# Side-chain swaps in a minibinder against a Streptomyces phosphodiesterase

The target is a glycerophosphodiester phosphodiesterase from Streptomyces scabiei, and the sequence used here may cover just one domain of the enzyme.

Target sequence: MRTVTAVAHRGAPYLHRENTLDSLRAGLGLGADAVEFDVRTTRDGVPVLLHDSTLDRLWKVERPLSALSAAELSGLTAGGVPTLADALLATGDSRVMVDLPGAVNRRAVRRVLDVVREHEAEERVYYSADPPTLLAVRAATSWLLYTTEAAEKVKQEDMSG

Starting minibinder, 63 residues: MKKETFYLMVEYDEDDDSDDEEKALELIEEKAEKLEKIIGLKAKVTYFKVDNGIVFAELEFEP

The predicted pose of the binder on its target:
Amino acid sequence: MRTVTAVAHRGAPYLHRENTLDSLRAGLGLGADAVEFDVRTTRDGVPVLLHDSTLDRLWKVERPLSALSAAELSGLTAGGVPTLADALLATGDSRVMVDLPGAVNRRAVRRVLDVVREHEAEERVYYSADPPTLLAVRAATSWLLYTTEAAEKVKQEDMSG
Amino acid sequence: MKKETFYLMVEYDEDDDSDDEEKALELIEEKAEKLEKIIGLKAKVTYFKVDNGIVFAELEFEP
């Protein structure tokens, strides 16, 4: 029998800042079976939770993430931006969808996969990314993958009613 | 105003004729109704279909 997986996008951004640990926990508390969060990499290679390439919208810091080390990021956001490791610990055994926004970087993909492996989370992490990034992930893993491009290519029908 | 967004996903067996897209859509609707009750808000539902035996729906909840 098939079941429906409900995934809370970036946690519960109405209740807490998106892509924070409180947001992820709240999303699970709202009845989601899984949470989705976005992962980008700092200048020194640490995977952290952030959708935008800059800290402007969410943290009021007009700096690109790629120009900051993890230590500088922590200082500028008062430790408010979680690492991927933090998110894997905070979500317990729940399934998570890791979205990898932006341009493909094989080194960054490898670092994400290493953290997932270090936390023994390979069987509960699903990846979402543009097709070039997914090809890099697929070469390193056999787990189920989703693309935002593939999802957008499926014809949307008005099914309301 | 901010929205809570959920993605609903149903995987089905491409080799099983009794596990088709229509059944997947019914399961998605049932889950959406359950979430509406838990959250206390109505959802705007947009359906997607992805090849390889997966159906998505996006649920947007606005206060």
């Amino acid at each position: 029998m098939r079941t429906v997986t409900a995934v809370a996008h970036r946690g519960a951004p109405y209740l807490h800042r998106e892509n924070t640990l409180d947001s992820l926990r709240a999303g699970l508390g709202l009845g989601a079976d899984a949470v989705e969060f976005d992962v980008r990499t700092t200048r020194d290679g640490v995977p952290v939770l952030l959708h935008d390439s800059t800290l402007d919208r969410l943290w009021k810091v007009e700096r690109p993430l790629s120009a900051l080390s993890a230590a500088e990021l922590s200082g500028l956001t008062a430790g408010g931006v979680p690492t991927l490791a933090d998110a894997l610990l905070a979500t317990g055994d729940s399934r998570v969808m890791v979205d990898l926004p932006g341009a493909v970087n094989r080194r960054a993909v490898r670092r994400v996969l290493d953290v997932v492996r270090e936390h023994e989370a390979e069987e509960r992490v699903y990846y979402s990314a543009d097709p070039p990034t997914l090809l890099a992930v697929r070469a390193a893993t056999s787990w189920l993958l989703y693309t935002t491009e593939a999802a957008e290519k499926v014809k949307q029908e008005d099914m309301s009613g | 105003m901010k929205k809570e967004t959920f993605y609903l996903m149903v995987e089905y067996d491409e080799d099983d004729d009794s596990d088709d897209e229509e059944k997947a859509l019914e399961l998605i609707e049932e889950k959406a109704e359950k979430l509406e009750k838990i959250i206390g808000l109505k959802a705007k539902v947009t359906y997607f279909k992805v090849d390889n035996g997966i159906v998505f729906a996006e649920l947007e909840f606005e206060p």

The site centers on the target's N-terminal strand, T5 to H9. Target R2 and V4 lie at one end, the loop from G11 to Y14 at the other, and residues L30 to D33 alongside. The binder's first strand pairs with this target strand through backbone hydrogen bonds, while its helix covers target R2, V4 and the patch around L30.

All structures and effects reported here are a structural model's predictions, plausible but untested by experiment. Each step makes one or more swaps in the parent, the best design up to that point, and is compared with it.

## The binder's helix and second strand

Step 1 makes the swap K31L in the binder's helix, and computed binding goes down. In the parent, the lysine rests against target V4 and forms a salt bridge with target D33. Leucine cannot pair with a carboxylate, which may explain the loss, although the variant cannot be placed reliably enough to read its contacts. K31 stays.

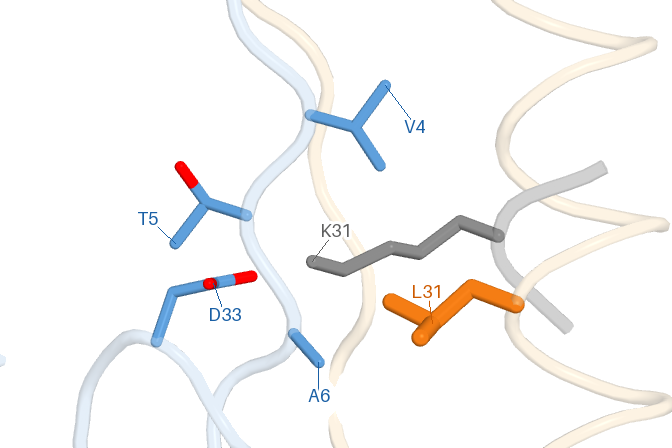
K31L beside target V4, T5, A6 and D33, with the old side chain in gray, the new one in orange and target residues in blue. In every panel, a dashed line is a polar contact in that particular model; only those that persist from model to model count as bonds in the text.

Step 2, L27A, one helical turn earlier, is predicted to stabilize the complex. Both leucine and alanine contact target R2, but the binder settles into a different position. The smaller side chain may leave more room for the long arginine. This variant becomes the parent.

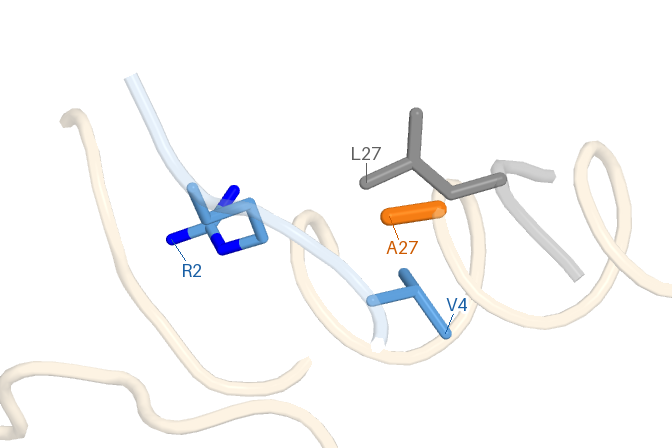
L27A with target R2 and V4.

In step 3, F48I changes the binder's second strand, and predicted affinity rises. Phenylalanine has no lasting contact with the target, and isoleucine only grazes target K153. The binder also moves, but so faint a contact does not explain the gain. I48 is carried forward.

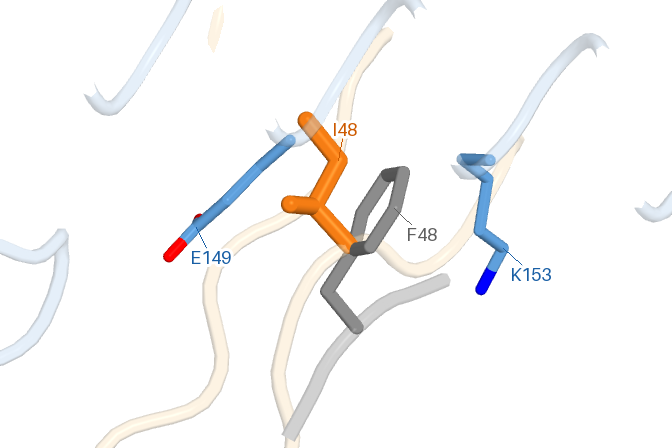
F48I near target E149 and K153, with the old binder superimposed on the new pose.

## The paired strands and their surroundings

Step 4 introduces E4Q near the start of the binder's first strand, and computed binding goes up sharply. Glutamate lies against target A12, P13 and Y14 and hydrogen-bonds to the Y14 backbone. Glutamine bonds instead to the backbone of target G11, keeps A12 and Y14, and reaches L30. Its neutral amide can donate a hydrogen bond and costs less to bury than a carboxylate, which probably suits this largely nonpolar corner.

The binder shifts too, so that its F6 meets target A6 and its Y7 hydrogen-bonds to target H9. Although binder K2 now approaches the similarly charged target R57, the variant becomes the parent.

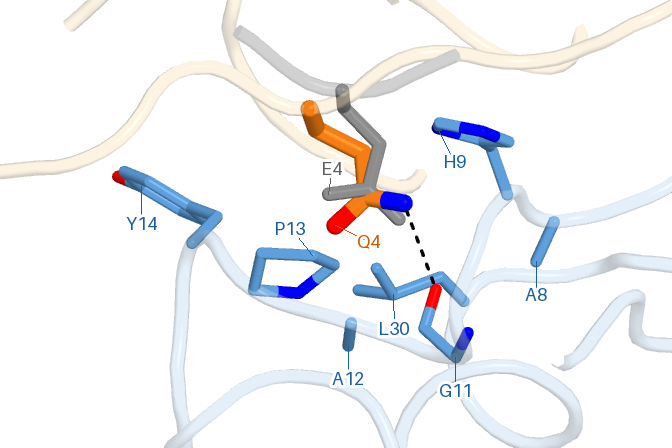
E4Q among target A8, H9, G11, A12, P13, Y14 and L30.

With F6S in step 5, the design is expected to be a much weaker binder. The phenylalanine ring spans target A6, V7, A8, L30 and A32, whereas serine only brushes V7 and A8. Binder Q4 also loses target L30, and binder D19 its salt bridge with target R2. A small polar side chain apparently leaves this hydrophobic patch unfilled, and F6 is retained.

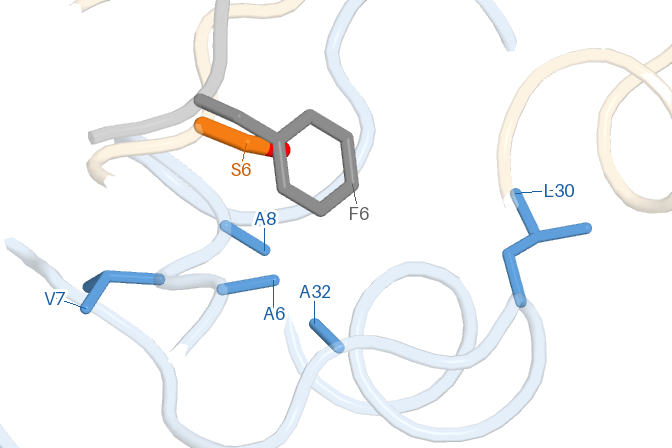
F6S against target A6, V7, A8, L30 and A32.

Step 6 tests Y7K, and predicted affinity falls. The backbone pairing with target V7 survives, but lysine reproduces neither the tyrosine's hydrogen bond to target H9 nor its contacts with H9 and T148. Binder M9 gains a contact with target T5, evidently too little to compensate. A flat ring with a polar tip seems to suit the histidine better than a flexible cation does, and Y7 stays.

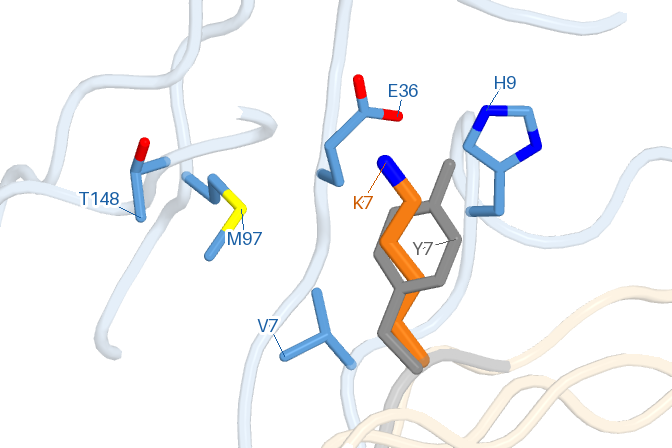
Y7K with target V7, H9, E36, M97 and T148.

Step 7 combines T5A, M9T and D19Y, which together are predicted to destabilize the complex severely. On the binder's strand, position 5 loses its backbone pairing with target H9 and touches target Y14 instead. Position 9 stays paired with target T5 but no longer reaches target Y146. In the following binder loop, tyrosine at 19 gives up the salt bridge to target R2 and finds no steady partner.

The binder shifts, its Y7 trading the hydrogen bond to target H9 for contacts with target V7 and E36, while its E11 pairs with target T3. Each swap removes an interaction, so none can be blamed alone. All are discarded.

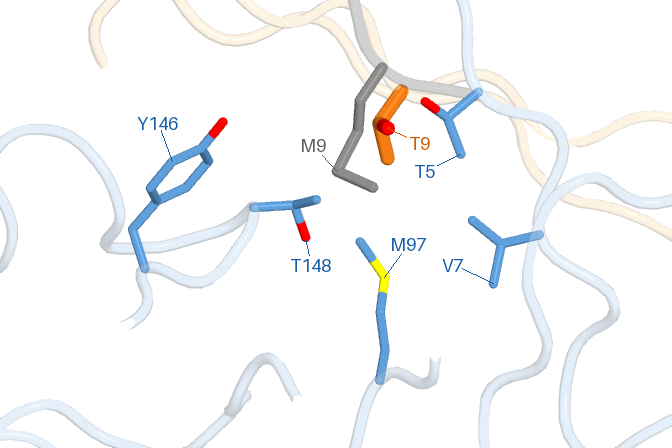
M9T with target T5, V7, M97, Y146 and T148.

In step 8, F6I leaves computed binding about level. Of the patch covered by the ring, isoleucine keeps only target A6. Binder Q4 loses target L30, and binder K31 its salt bridge with target D33. Meanwhile binder Y7 gains target V7, and target R2 exchanges binder D19 for D20 and meets binder A24. These gains may offset the losses, and the contrast with serine suggests that hydrophobic bulk matters more here than aromaticity. The parent keeps F6.

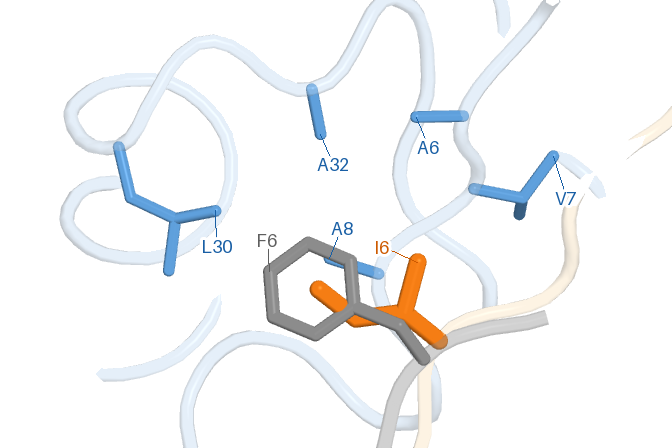
F6I against target A6, V7, A8, L30 and A32.

Step 9 combines M9I, D16G and K31R, and the result is expected to be a stronger binder. Isoleucine preserves methionine's backbone pairing with target T5 and its contact with target Y146. Binder loop position 16 has no persistent partner on the target before or after. Arginine retains lysine's contacts with target V4 and D33 and adds a hydrogen bond to the backbone of target G31, as its broad guanidinium group allows.

Binder D20 also takes over from D19 in the salt bridge to target R2, and binder A24 comes against that arginine. The extra bond from R31 is a plausible contributor, but no variant isolates it. All three swaps enter the parent.

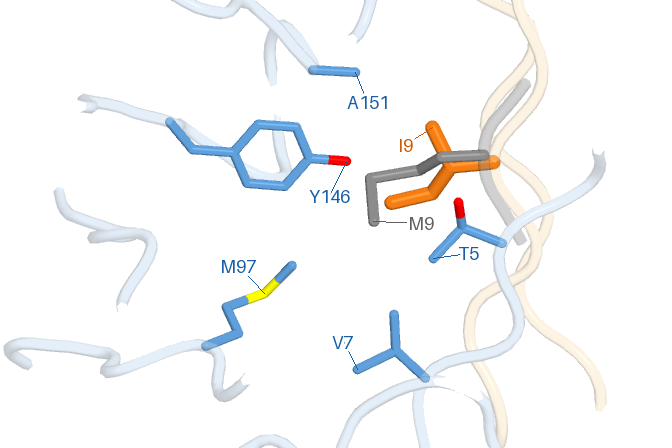
M9I with target T5, V7, M97, Y146 and A151.

## Around target R2 and V4

Step 10 places A24K in the binder's helix, and computed binding goes down. Lysine still touches target R2, but that arginine loses its salt bridge with binder D20 and its hydrogen bond with the backbone of binder E11. Binder L8 also parts from target V4. A longer, positively charged neighbor probably disturbs the arginine's placement. A24 stays.

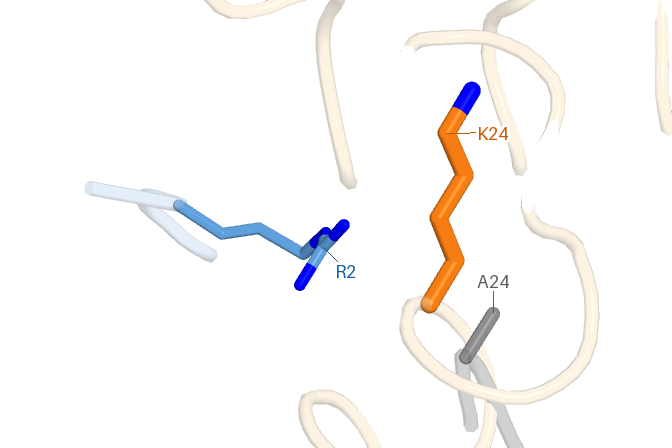
A24K beside target R2.

Step 11, Y12N, in the loop after the binder's first strand, is predicted to destabilize the complex. Either residue makes only glancing contact with target R2, yet with asparagine both binder E11 and A24 lose their hold on it. The effect looks indirect, perhaps because tyrosine helps shape the loop. The swap is dropped.

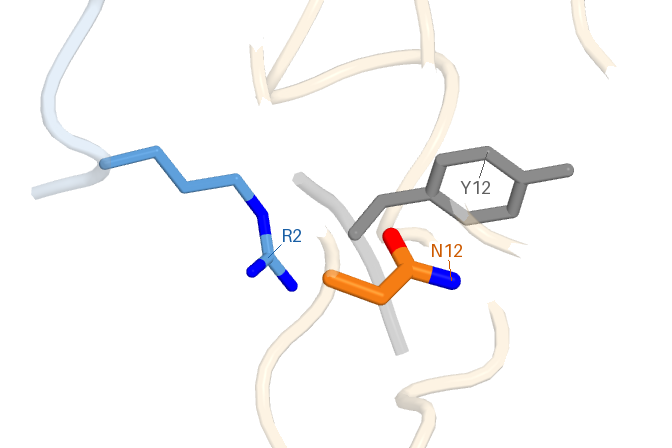
Y12N near target R2, with the old binder superimposed on the new pose.

With L8N in step 12, predicted affinity falls. Leucine on the binder's paired strand touches target V4 and A6, while asparagine keeps only V4. Binder R31 gains a hydrogen bond to the backbone of target V4, but binder E11 and A24 release target R2. A polar amide is probably a poor match for this nonpolar surface, and L8 remains.

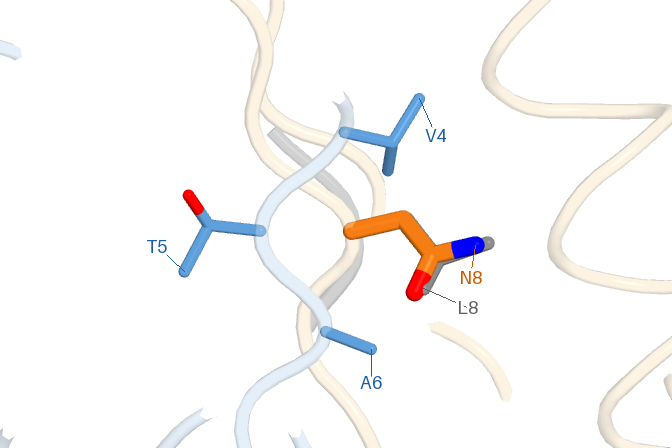
L8N with target V4, T5 and A6.

Step 13 puts E11I at the end of the binder's first strand, and the variant is expected to be a weaker binder. The hydrogen bond to target R2 gives way to a marginal contact, and binder A24 loses R2 as well. Because that bond comes from the binder's backbone, the branched, nonpolar side chain may act by altering the local geometry. The parent is unchanged.

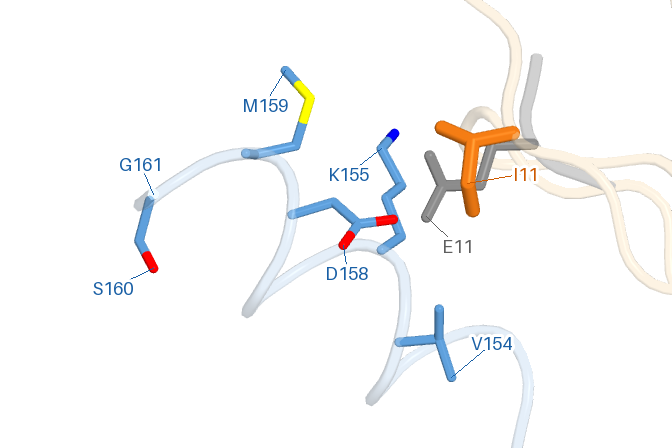
E11I with target V154, K155 and D158 to G161.

Step 14 tries E11D at the same position, and predicted affinity holds roughly steady. Aspartate maintains the backbone hydrogen bond to target R2. Taken with the isoleucine result, this suggests that an acidic or polar character matters more than length. The parent retains E11.

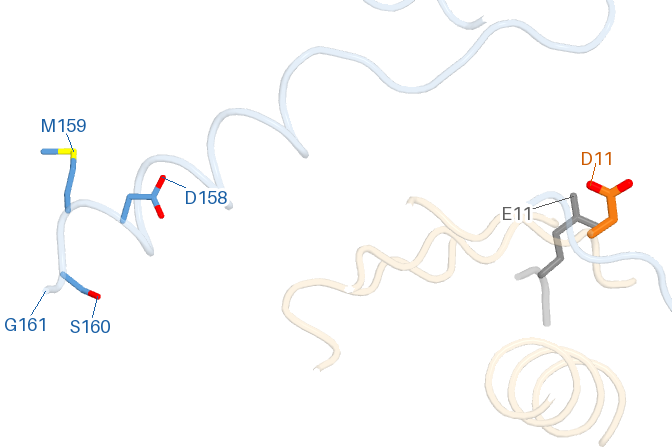
E11D with target D158, M159, S160 and G161.

## The helix face and the patch around target L30

In step 15, L35K in the binder's helix sends computed binding down steeply. Leucine sits against target G31, where the absence of a side chain permits a close approach. Lysine hydrogen-bonds to the backbone of target L30 and G31, but binder K2, F6 and I38 lose target P13, A6 and L30, respectively. The new bonds probably cannot repay the lost packing and the cost of partly burying a charge. L35 is kept.

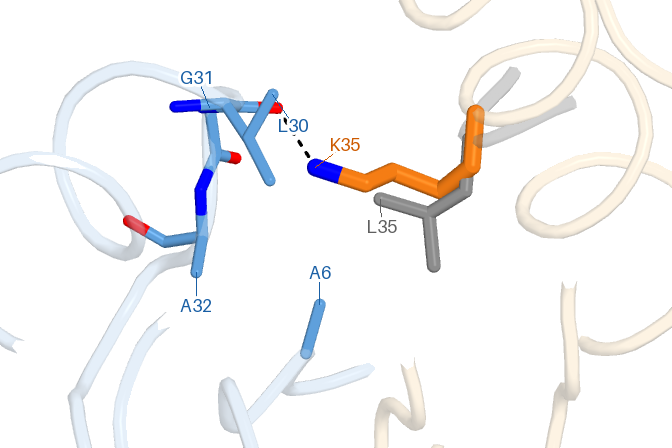
L35K with target A6, L30, G31 and A32.

Step 16 makes the swap A24D, and predicted affinity falls. Aspartate keeps alanine's contact with target R2 and adds a salt bridge. The binder shifts, gaining hydrogen bonds from its Q4 to target Y14 and from its E11 to target T3 and T5. However, binder F6, Y7 and V10 lose their packing against target A6, V7 and V4, respectively. Since either charge at position 24 does worse than alanine, small size or neutrality seems to be what counts. A24 remains.

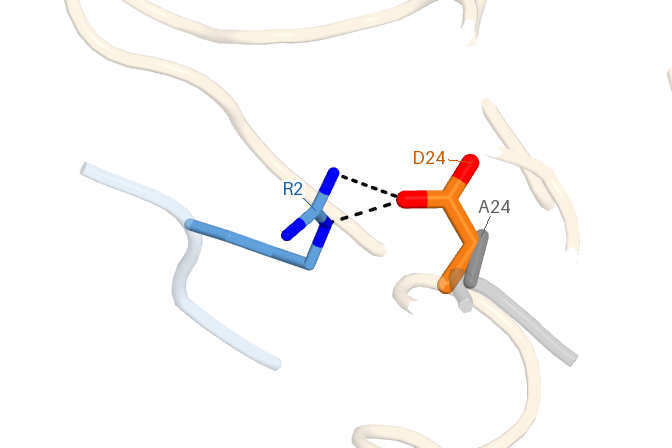
A24D beside target R2.

Step 17, Q4L, is predicted to destabilize the complex. Leucine still touches target A12 and L30, but it loses target Y14, and its side chain cannot hydrogen-bond to target G11. Binder F6 also loses target A6 and L30. Removing the original glutamate's charge therefore seems to be only part of glutamine's advantage, with the amide's hydrogen bond likely contributing. Q4 stays.

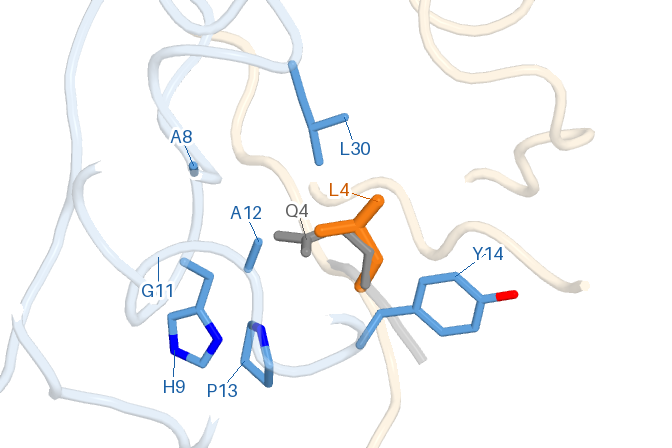
Q4L among target A8, H9, G11, A12, P13, Y14 and L30.

## The whole interface

The best design overall comes from step 9 and carries E4Q, M9I, D16G, L27A, K31R and F48I. Its predicted affinity is far above that of the starting design, and its interface is modelled with confidence.

Final sequence: MKKQTFYLIVEYDEDGDSDDEEKALEAIEERAEKLEKIIGLKAKVTYIKVDNGIVFAELEFEP

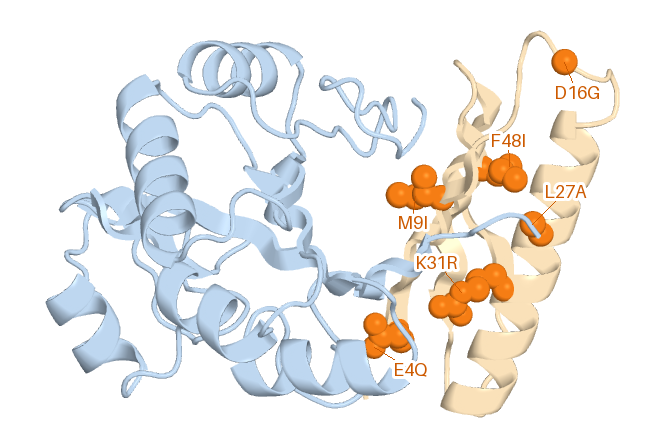
The final complex, with the target in pale blue, the binder in pale orange and side chains that differ from the start as orange spheres.

The predictions favor a binder strand whose positions 5, 7 and 9 pair with the backbone of target H9, V7 and T5. Along that strand, they favor glutamine at 4 for the target's G11 loop, a bulky hydrophobic residue at 6, tyrosine at 7 beside target H9, and leucine at 8 over target V4 and A6. On the binder's helix, they favor leucine at 35 against target G31 and a positive side chain at 31 for target D33.

Target R2 appears best accommodated by alanines at binder positions 24 and 27, with an acidic residue at 11, tyrosine at 12 and a salt bridge from D20. The swaps to avoid are polar or charged residues at 6, 8 and 35, lysine at 7, either charge at 24, and aliphatic residues at 4 and 11. In these models, an added hydrogen bond or salt bridge does not improve binding when it costs the nonpolar packing around the paired strands.